Target, a YhcH/YjgK/YiaL family protein from Pyramidobacter: MIYAHIDDARNYSGLGEVFAWAVRQLARADLKELPVGTTELIPGKAWFSIDEPETKPLERTLFEAHREFVDVQMTLAGDELIGYAPLARVTPLGEYDEKRDIQFFKGEGLTLDCTGGMFAVFFPGDAHRPCVAPGTPGRIRKIVAKIHRSLIPHRELP

Starting design, a 69-residue minibinder: MKKKLSEDELFEAALKVAEEDPSLKEDVEYLKSTGNLSGLMNNIKTNQPEEFEELAEKYEGVEDYLSQI

A model of the two together, with the target as the first chain:
Amino acid sequence: MIYAHIDDARNYSGLGEVFAWAVRQLARADLKELPVGTTELIPGKAWFSIDEPETKPLERTLFEAHREFVDVQMTLAGDELIGYAPLARVTPLGEYDEKRDIQFFKGEGLTLDCTGGMFAVFFPGDAHRPCVAPGTPGRIRKIVAKIHRSLIPHRELP
Amino acid sequence: MKKKLSEDELFEAALKVAEEDPSLKEDVEYLKSTGNLSGLMNNIKTNQPEEFEELAEKYEGVEDYLSQI
């Protein structure tokens, strides 16, 4: 996983051109004015969404993970924490849903404040737990970019 | 015409459906303890797809609780 300030996103340029596109969306000056909805770069493989969900107390949230997609998340307005745990530290809650590319998990982990220009990247192997209220539940505004893992360059390590 | 339930009412309706399958008991008890309607709906969709469709035919907004990719 990555947890960093948007001004330092250049440190991750090795993640390739589609990731660079996602970072440019997170850095847009007009993000607060964009309508709720999805904008595709590559249909079915790379897009971003603007959403305005309600947050919940931690105990009413779940860890989730994706096998085929990388998530890039940033909170634009309101207060949100996003839970993180490596999959090795959490236990499956039900089966993997291939059609929706999602599985849920039980466990404990860290919480990340993705406000104030902070963003998080969750790869396959990273469980995340979005929309956690740090205090009183409320409406937030957030951007989520999704990138099919085939569009993220990687190399095998010796 | 689909009936609109409160979140608490929909949770109880979904819980009754999930509890009909004893092989899912451990996961359903966990979901019950959290009160997470989204998690419960996703569990039903994955493990009990016909029962999920019945819920979605009876009540408004059931599909809104699924995570989308």

The site consisted mostly of target loops, with the hydrophobic Leu62 and Leu93, and Phe104 on a strand, set among charged residues such as Arg60, Glu95, Asp97, Arg100 and Lys106. The binder's second helix laid Asp27, Tyr30 and Leu31 against target Leu93. Its third helix hydrogen-bonded to target Arg100 through Asn42 and Thr46. All structures and binding effects described here were computed, and however plausible, none was measured.

## Mutant 1: position 69

With valine in place of Ile69, the binder's last residue, predicted binding was greatly improved. Isoleucine had rested against target Arg100 and Lys146, whereas valine lay against target Lys142 and Val144 and made a backbone hydrogen bond to Lys142. Elsewhere, binder Asn36 gained a hydrogen bond to the backbone of target Thr61, and binder Asp27 lost its salt bridge to target Lys106. The smaller side chain may have let the tail settle more comfortably. This mutant became the parent, the design on which further replacements were made.

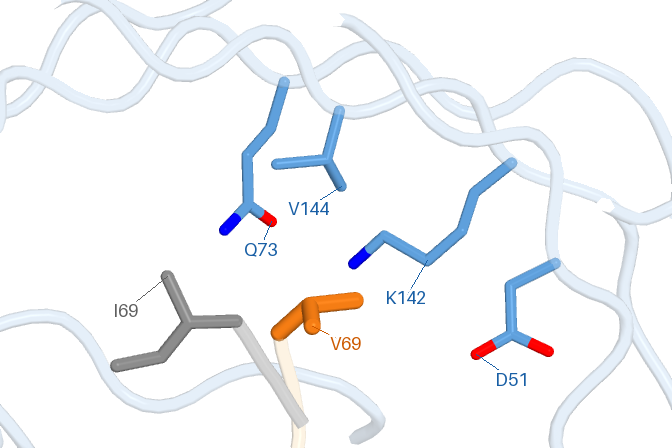
Valine (orange) in place of Ile69 (gray, from the old binder laid onto the new pose), with target Asp51, Gln73, Lys142 and Val144 in blue. Each close-up shows one of several predicted models, with close polar atoms joined by dashes; the description keeps to bonds found in a majority of the models.

## Mutant 2: position 39

Proline in place of Gly39 was predicted to be strongly deleterious. The glycine, in the third helix, had only grazed target Leu62, and with proline the binder could not be placed reliably. Proline lacks a backbone amide hydrogen and adds a rigid ring, so it may have distorted the helix or crowded the target.

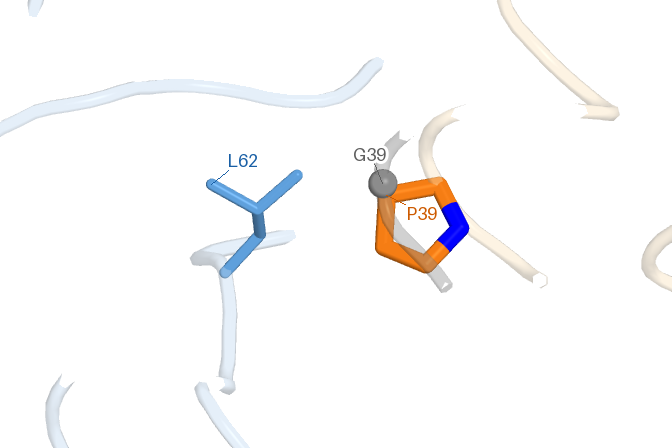
Proline in place of Gly39, near target Leu62.

## Mutant 3: positions 31 and 45

Histidine in place of Leu31, together with arginine in place of Lys45, reduced predicted binding. Histidine kept the leucine's contact with target Leu93 and added Leu62, but brought a polar ring to a hydrophobic patch. In the third helix, Lys45 had leaned on target Arg100, and arginine put its positive charge close to that residue's own. Either replacement could have been responsible.

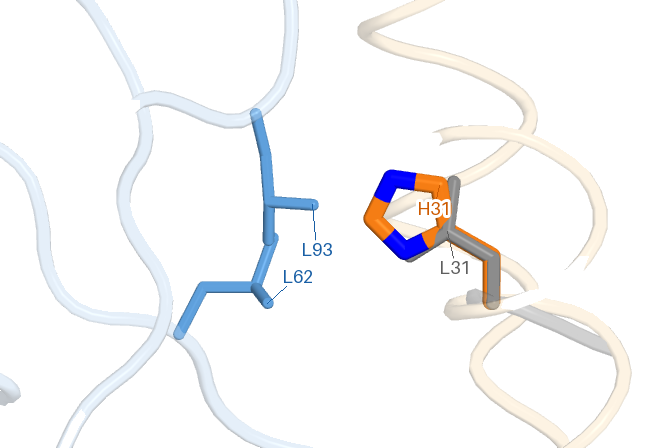
Histidine in place of Leu31, with target Leu62 and Leu93.

## Mutant 4: position 42

Aspartate in place of Asn42 improved predicted binding. In the third helix, the asparagine had hydrogen-bonded to target Arg100 and touched Phe104. Aspartate, nearly identical in shape, kept the Phe104 contact and engaged Arg100 through a salt bridge and a backbone hydrogen bond, so the complementary charge was the likely benefit. Binder Val69 also picked up target Ile102, while binder Asn36 lost its bond to target Thr61. Asp42 was carried forward.

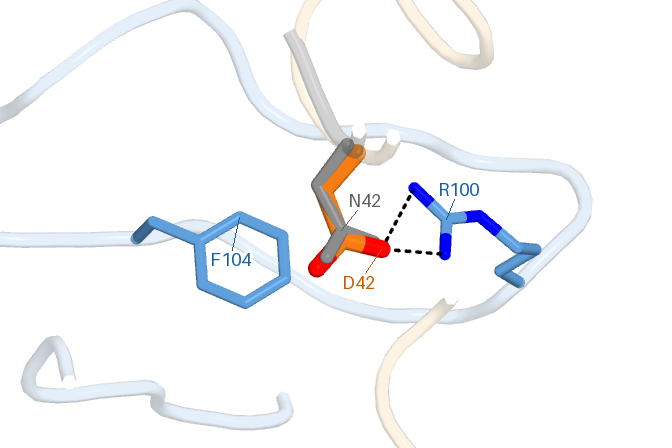
Aspartate in place of Asn42, with target Arg100 and Phe104.

## Mutant 5: positions 47 and 58

The pairing of glutamate in place of Asn47 with glutamate in place of Lys58 was predicted to be beneficial. Asn47, in the third helix, had hardly reached target Glu95, but Glu47 lay against it and hydrogen-bonded to its backbone, despite their like charges. Position 58, in the fourth helix, had no lasting target contact before or after. Binder Leu31 also gained target Leu62. The contacts pointed to position 47, though this mutant could not separate the two replacements. Both entered the parent.

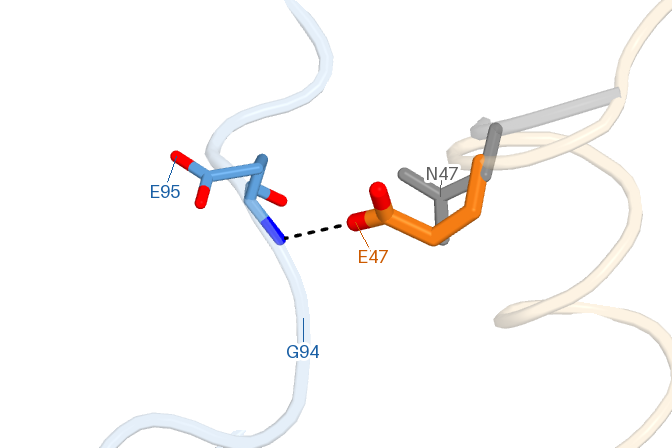
Glutamate in place of Asn47, beside target Gly94 and Glu95.

## Mutant 6: position 38

Threonine in place of Ser38 sharply reduced predicted binding. Both residues hydrogen-bonded to target Lys56, and the losses lay elsewhere: binder Leu31 left target Leu62, and target Arg100 lost its backbone hydrogen bond with binder Asp42 and its contact with Lys45. Threonine's branched side chain may have nudged the third helix out of position.

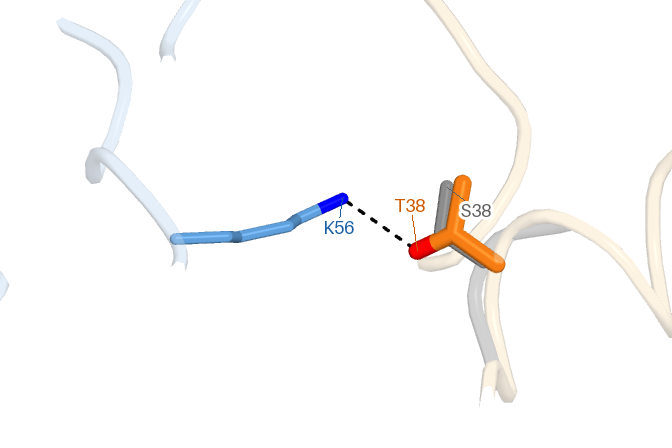
Threonine in place of Ser38, with target Lys56.

## Mutant 7: position 42

With leucine in place of Asp42, predicted binding was greatly reduced. Leucine touched target Asp97, Ile102 and Phe104, but the salt bridge and backbone hydrogen bond to Arg100 were gone. The binder shifted, and its Asp27 traded a hydrogen bond to target Gly94 for a salt bridge to Lys106. Extra hydrophobic contact apparently could not make up for the charge pair with Arg100.

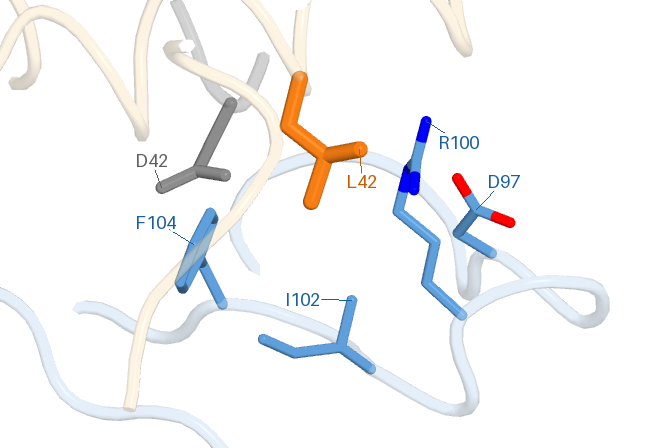
Leucine in place of Asp42, among target Asp97, Arg100, Ile102 and Phe104.

## Mutant 8: position 47

Asparagine in place of Glu47, a return to the starting residue, was predicted to be deleterious. The hydrogen bond to the backbone of target Glu95 disappeared, leaving only a glancing contact. Because binder Glu58 stayed, this isolated a contribution from Glu47, probably owed to its longer reach. Whether Glu58 also helped remained open.

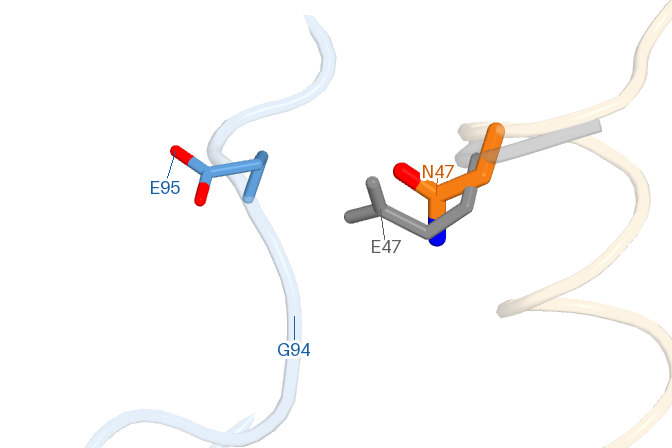
Asparagine in place of Glu47, beside target Gly94 and Glu95.

## Mutant 9: position 42

Serine in place of Asp42 brought a large reduction in predicted binding. Serine still hydrogen-bonded to target Arg100 and touched Phe104, but could form no salt bridge. Other contacts rearranged, with binder Asp27 and Gly35 losing their hydrogen bonds to target Gly94 and Arg60, respectively. As with the original asparagine, a neutral hydrogen-bonding group seemed to serve less well than a negative charge.

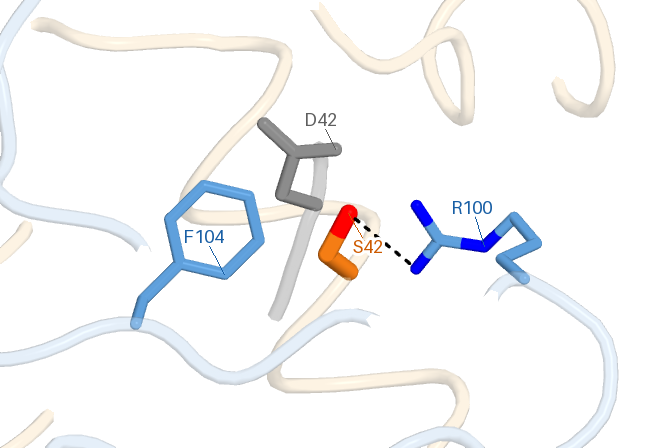
Serine in place of Asp42, with target Arg100 and Phe104.

## Mutant 10: positions 42 and 43

Methionine in place of Asp42 and leucine in place of Asn43 were together predicted to be highly deleterious. Methionine kept target Phe104 but gave up Arg100. Leu43 settled against target Leu93, which the asparagine had only brushed, while binder Thr46 lost its hold on target Asp97. The missing salt bridge fitted the other results at position 42, although a cost from Leu43 could not be excluded.

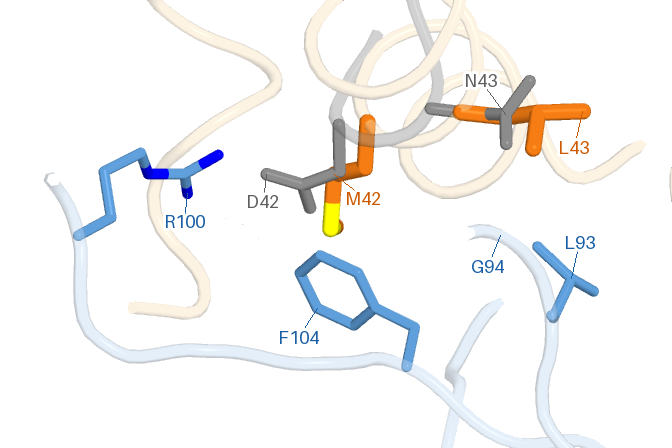
Methionine in place of Asp42 and leucine in place of Asn43, with target Leu93, Gly94, Arg100 and Phe104.

## Mutant 11: positions 26 and 27

With aspartate in place of Glu26 and arginine in place of Asp27, predicted binding was severely reduced. Glu26 had made only marginal contact with target Lys106, whereas Asp27 had touched target Leu93 and hydrogen-bonded to the Gly94 backbone. The mutant had no dependable bound arrangement to inspect. A long, positive side chain near target Lys106 was a plausible cause, but the two replacements were not separated.

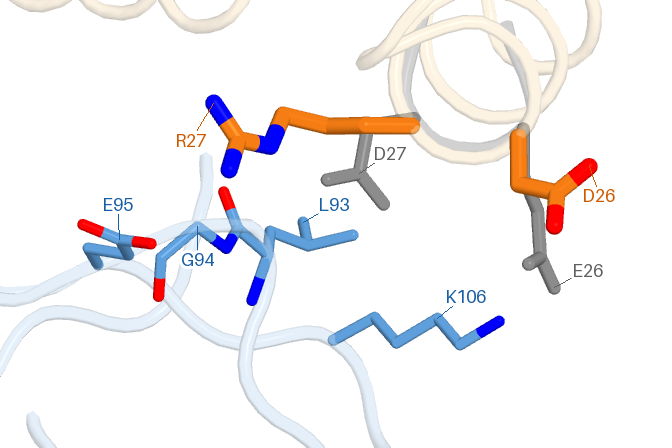
Aspartate in place of Glu26 and arginine in place of Asp27, near target Leu93, Gly94, Glu95 and Lys106.

## Mutant 12: position 27

Glycine in place of Asp27 greatly reduced predicted binding. Removing the side chain eliminated the hydrogen bond to target Gly94 and most of the contact with Leu93. Those losses probably mattered, and glycine's flexibility may also have loosened the second helix.

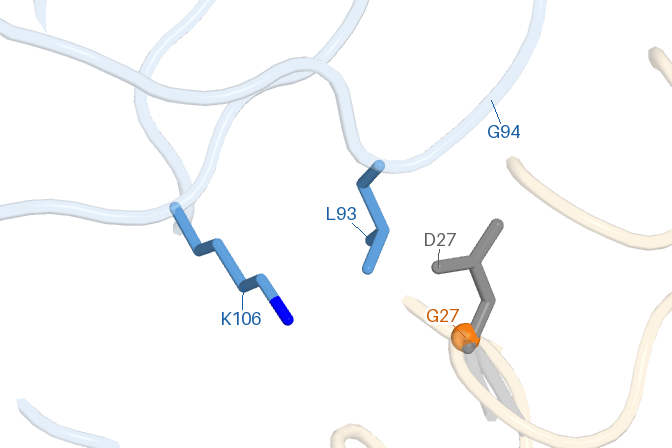
Glycine in place of Asp27, with target Leu93, Gly94 and Lys106.

## Mutant 13: position 38

Glycine in place of Ser38 was predicted to be roughly neutral, and the parent was kept. The hydrogen bond to target Lys56 gave way to a faint contact, suggesting that the bond was worth little. Taken with the threonine result, this position seemed more sensitive to added bulk than to losing its hydroxyl.

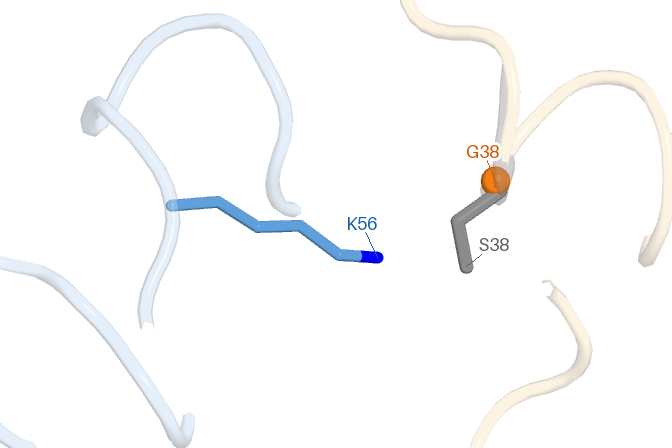
Glycine in place of Ser38, near target Lys56.

## Mutant 14: position 30

For glutamate in place of Tyr30, the prediction was strongly deleterious. From the second helix, the tyrosine had lain against target Leu93 and Lys106, and without it the model found no convincing placement for the binder. Glutamate could in principle have paired with the lysine, but this spot appeared to need the ring's broad surface.

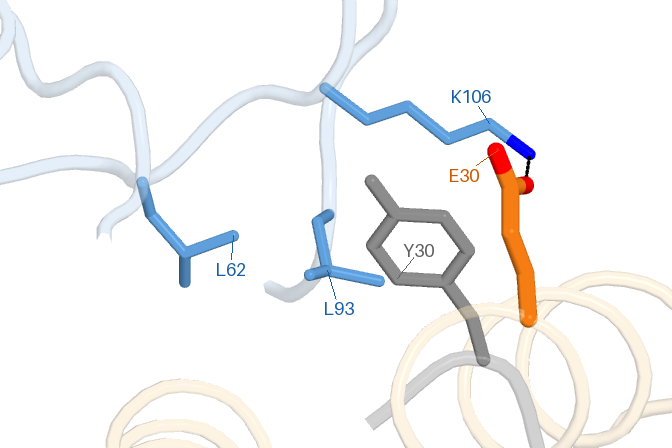
Glutamate in place of Tyr30, with target Leu62, Leu93 and Lys106.

## Mutant 15: position 45

Glutamate in place of Lys45 reduced predicted binding. Where lysine had simply rested against target Arg100, glutamate formed a salt bridge with it, but also came close to the negative target Asp97. Arg100 meanwhile lost hydrogen bonds with binder Asp42 and Thr46. The repulsion and the disturbed network probably outweighed the new charge pair.

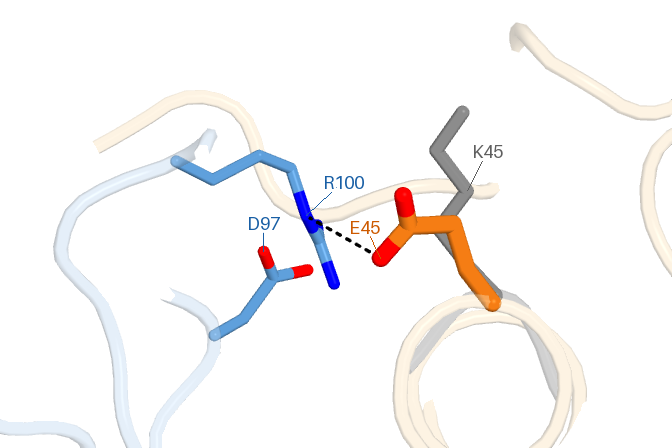
Glutamate in place of Lys45, with target Asp97 and Arg100.

## Mutant 16: position 31

With phenylalanine in place of Leu31, predicted binding was much reduced. Both side chains touched target Leu62 and Leu93, so the local contacts did not explain the drop. Farther away, binder Lys45 left target Arg100 and binder Thr46 lost its hydrogen bond to target Asp97. The larger ring may have altered how the neighboring helix sat.

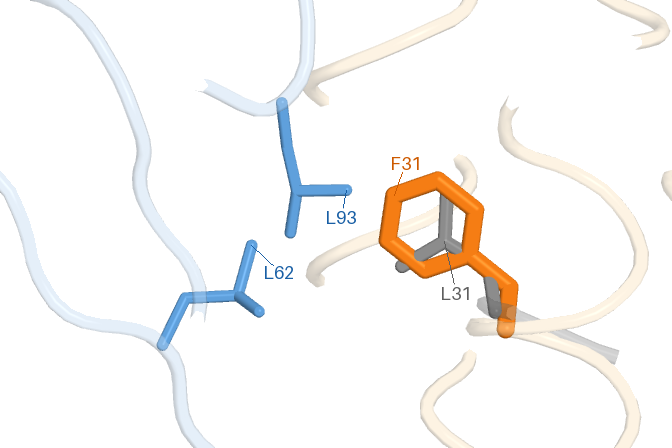
Phenylalanine in place of Leu31, with target Leu62 and Leu93.

## Mutant 17: position 46

Lysine in place of Thr46 was predicted to be severely deleterious. From the third helix, threonine had nestled against target Glu95 and Asp97 and hydrogen-bonded to both Asp97 and Arg100. With lysine, the binder's position became uncertain. Despite the nearby acids, lysine was probably too long for this spot, and target Arg100 may have repelled it.

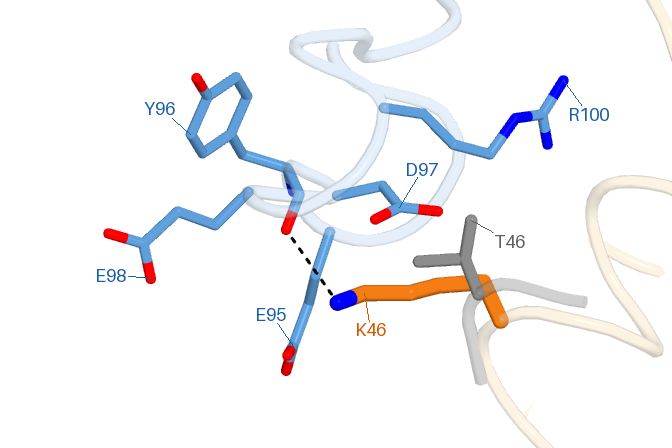
Lysine in place of Thr46, near target Glu95, Tyr96, Asp97, Glu98 and Arg100.

## The resulting design

The best design overall was mutant 5, carrying Asp42, Glu47, Glu58 and Val69. Its predicted binding was greatly improved over the start, and its interface was modelled with confidence.

Final sequence: MKKKLSEDELFEAALKVAEEDPSLKEDVEYLKSTGNLSGLMDNIKTEQPEEFEELAEEYEGVEDYLSQV

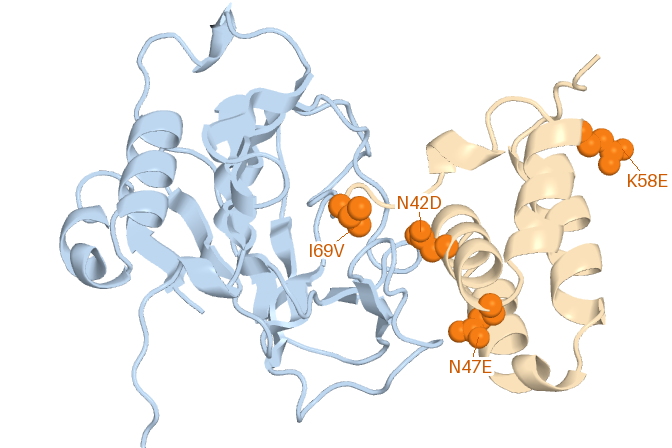
The whole final complex, with the target pale blue, the binder pale orange and side chains that differ from the start as orange spheres.

The predictions favored a binder that held two neighboring patches. On the second helix, that meant an aromatic Tyr30 against target Leu93 and Lys106, a moderately sized aliphatic Leu31 against target Leu62 and Leu93, and Asp27 bonding to the target's Gly94 backbone. On the third, it meant a negative Asp42 for target Arg100, a small hydroxyl-bearing Thr46 linking target Asp97 and Arg100, and a Glu47 long enough to reach the target's Glu95 backbone. At the binder's tail, valine was preferred to isoleucine, though its target partners varied and ended as Arg100 and Ile102.

The predictions disfavored uncharged residues at binder position 42, proline at 39, extra bulk at 31, 38 or 46, and loss of the side chain at 27 or the ring at 30. They also argued against glutamate at 45, where a charge that suited target Arg100 sat close to a like charge on Asp97.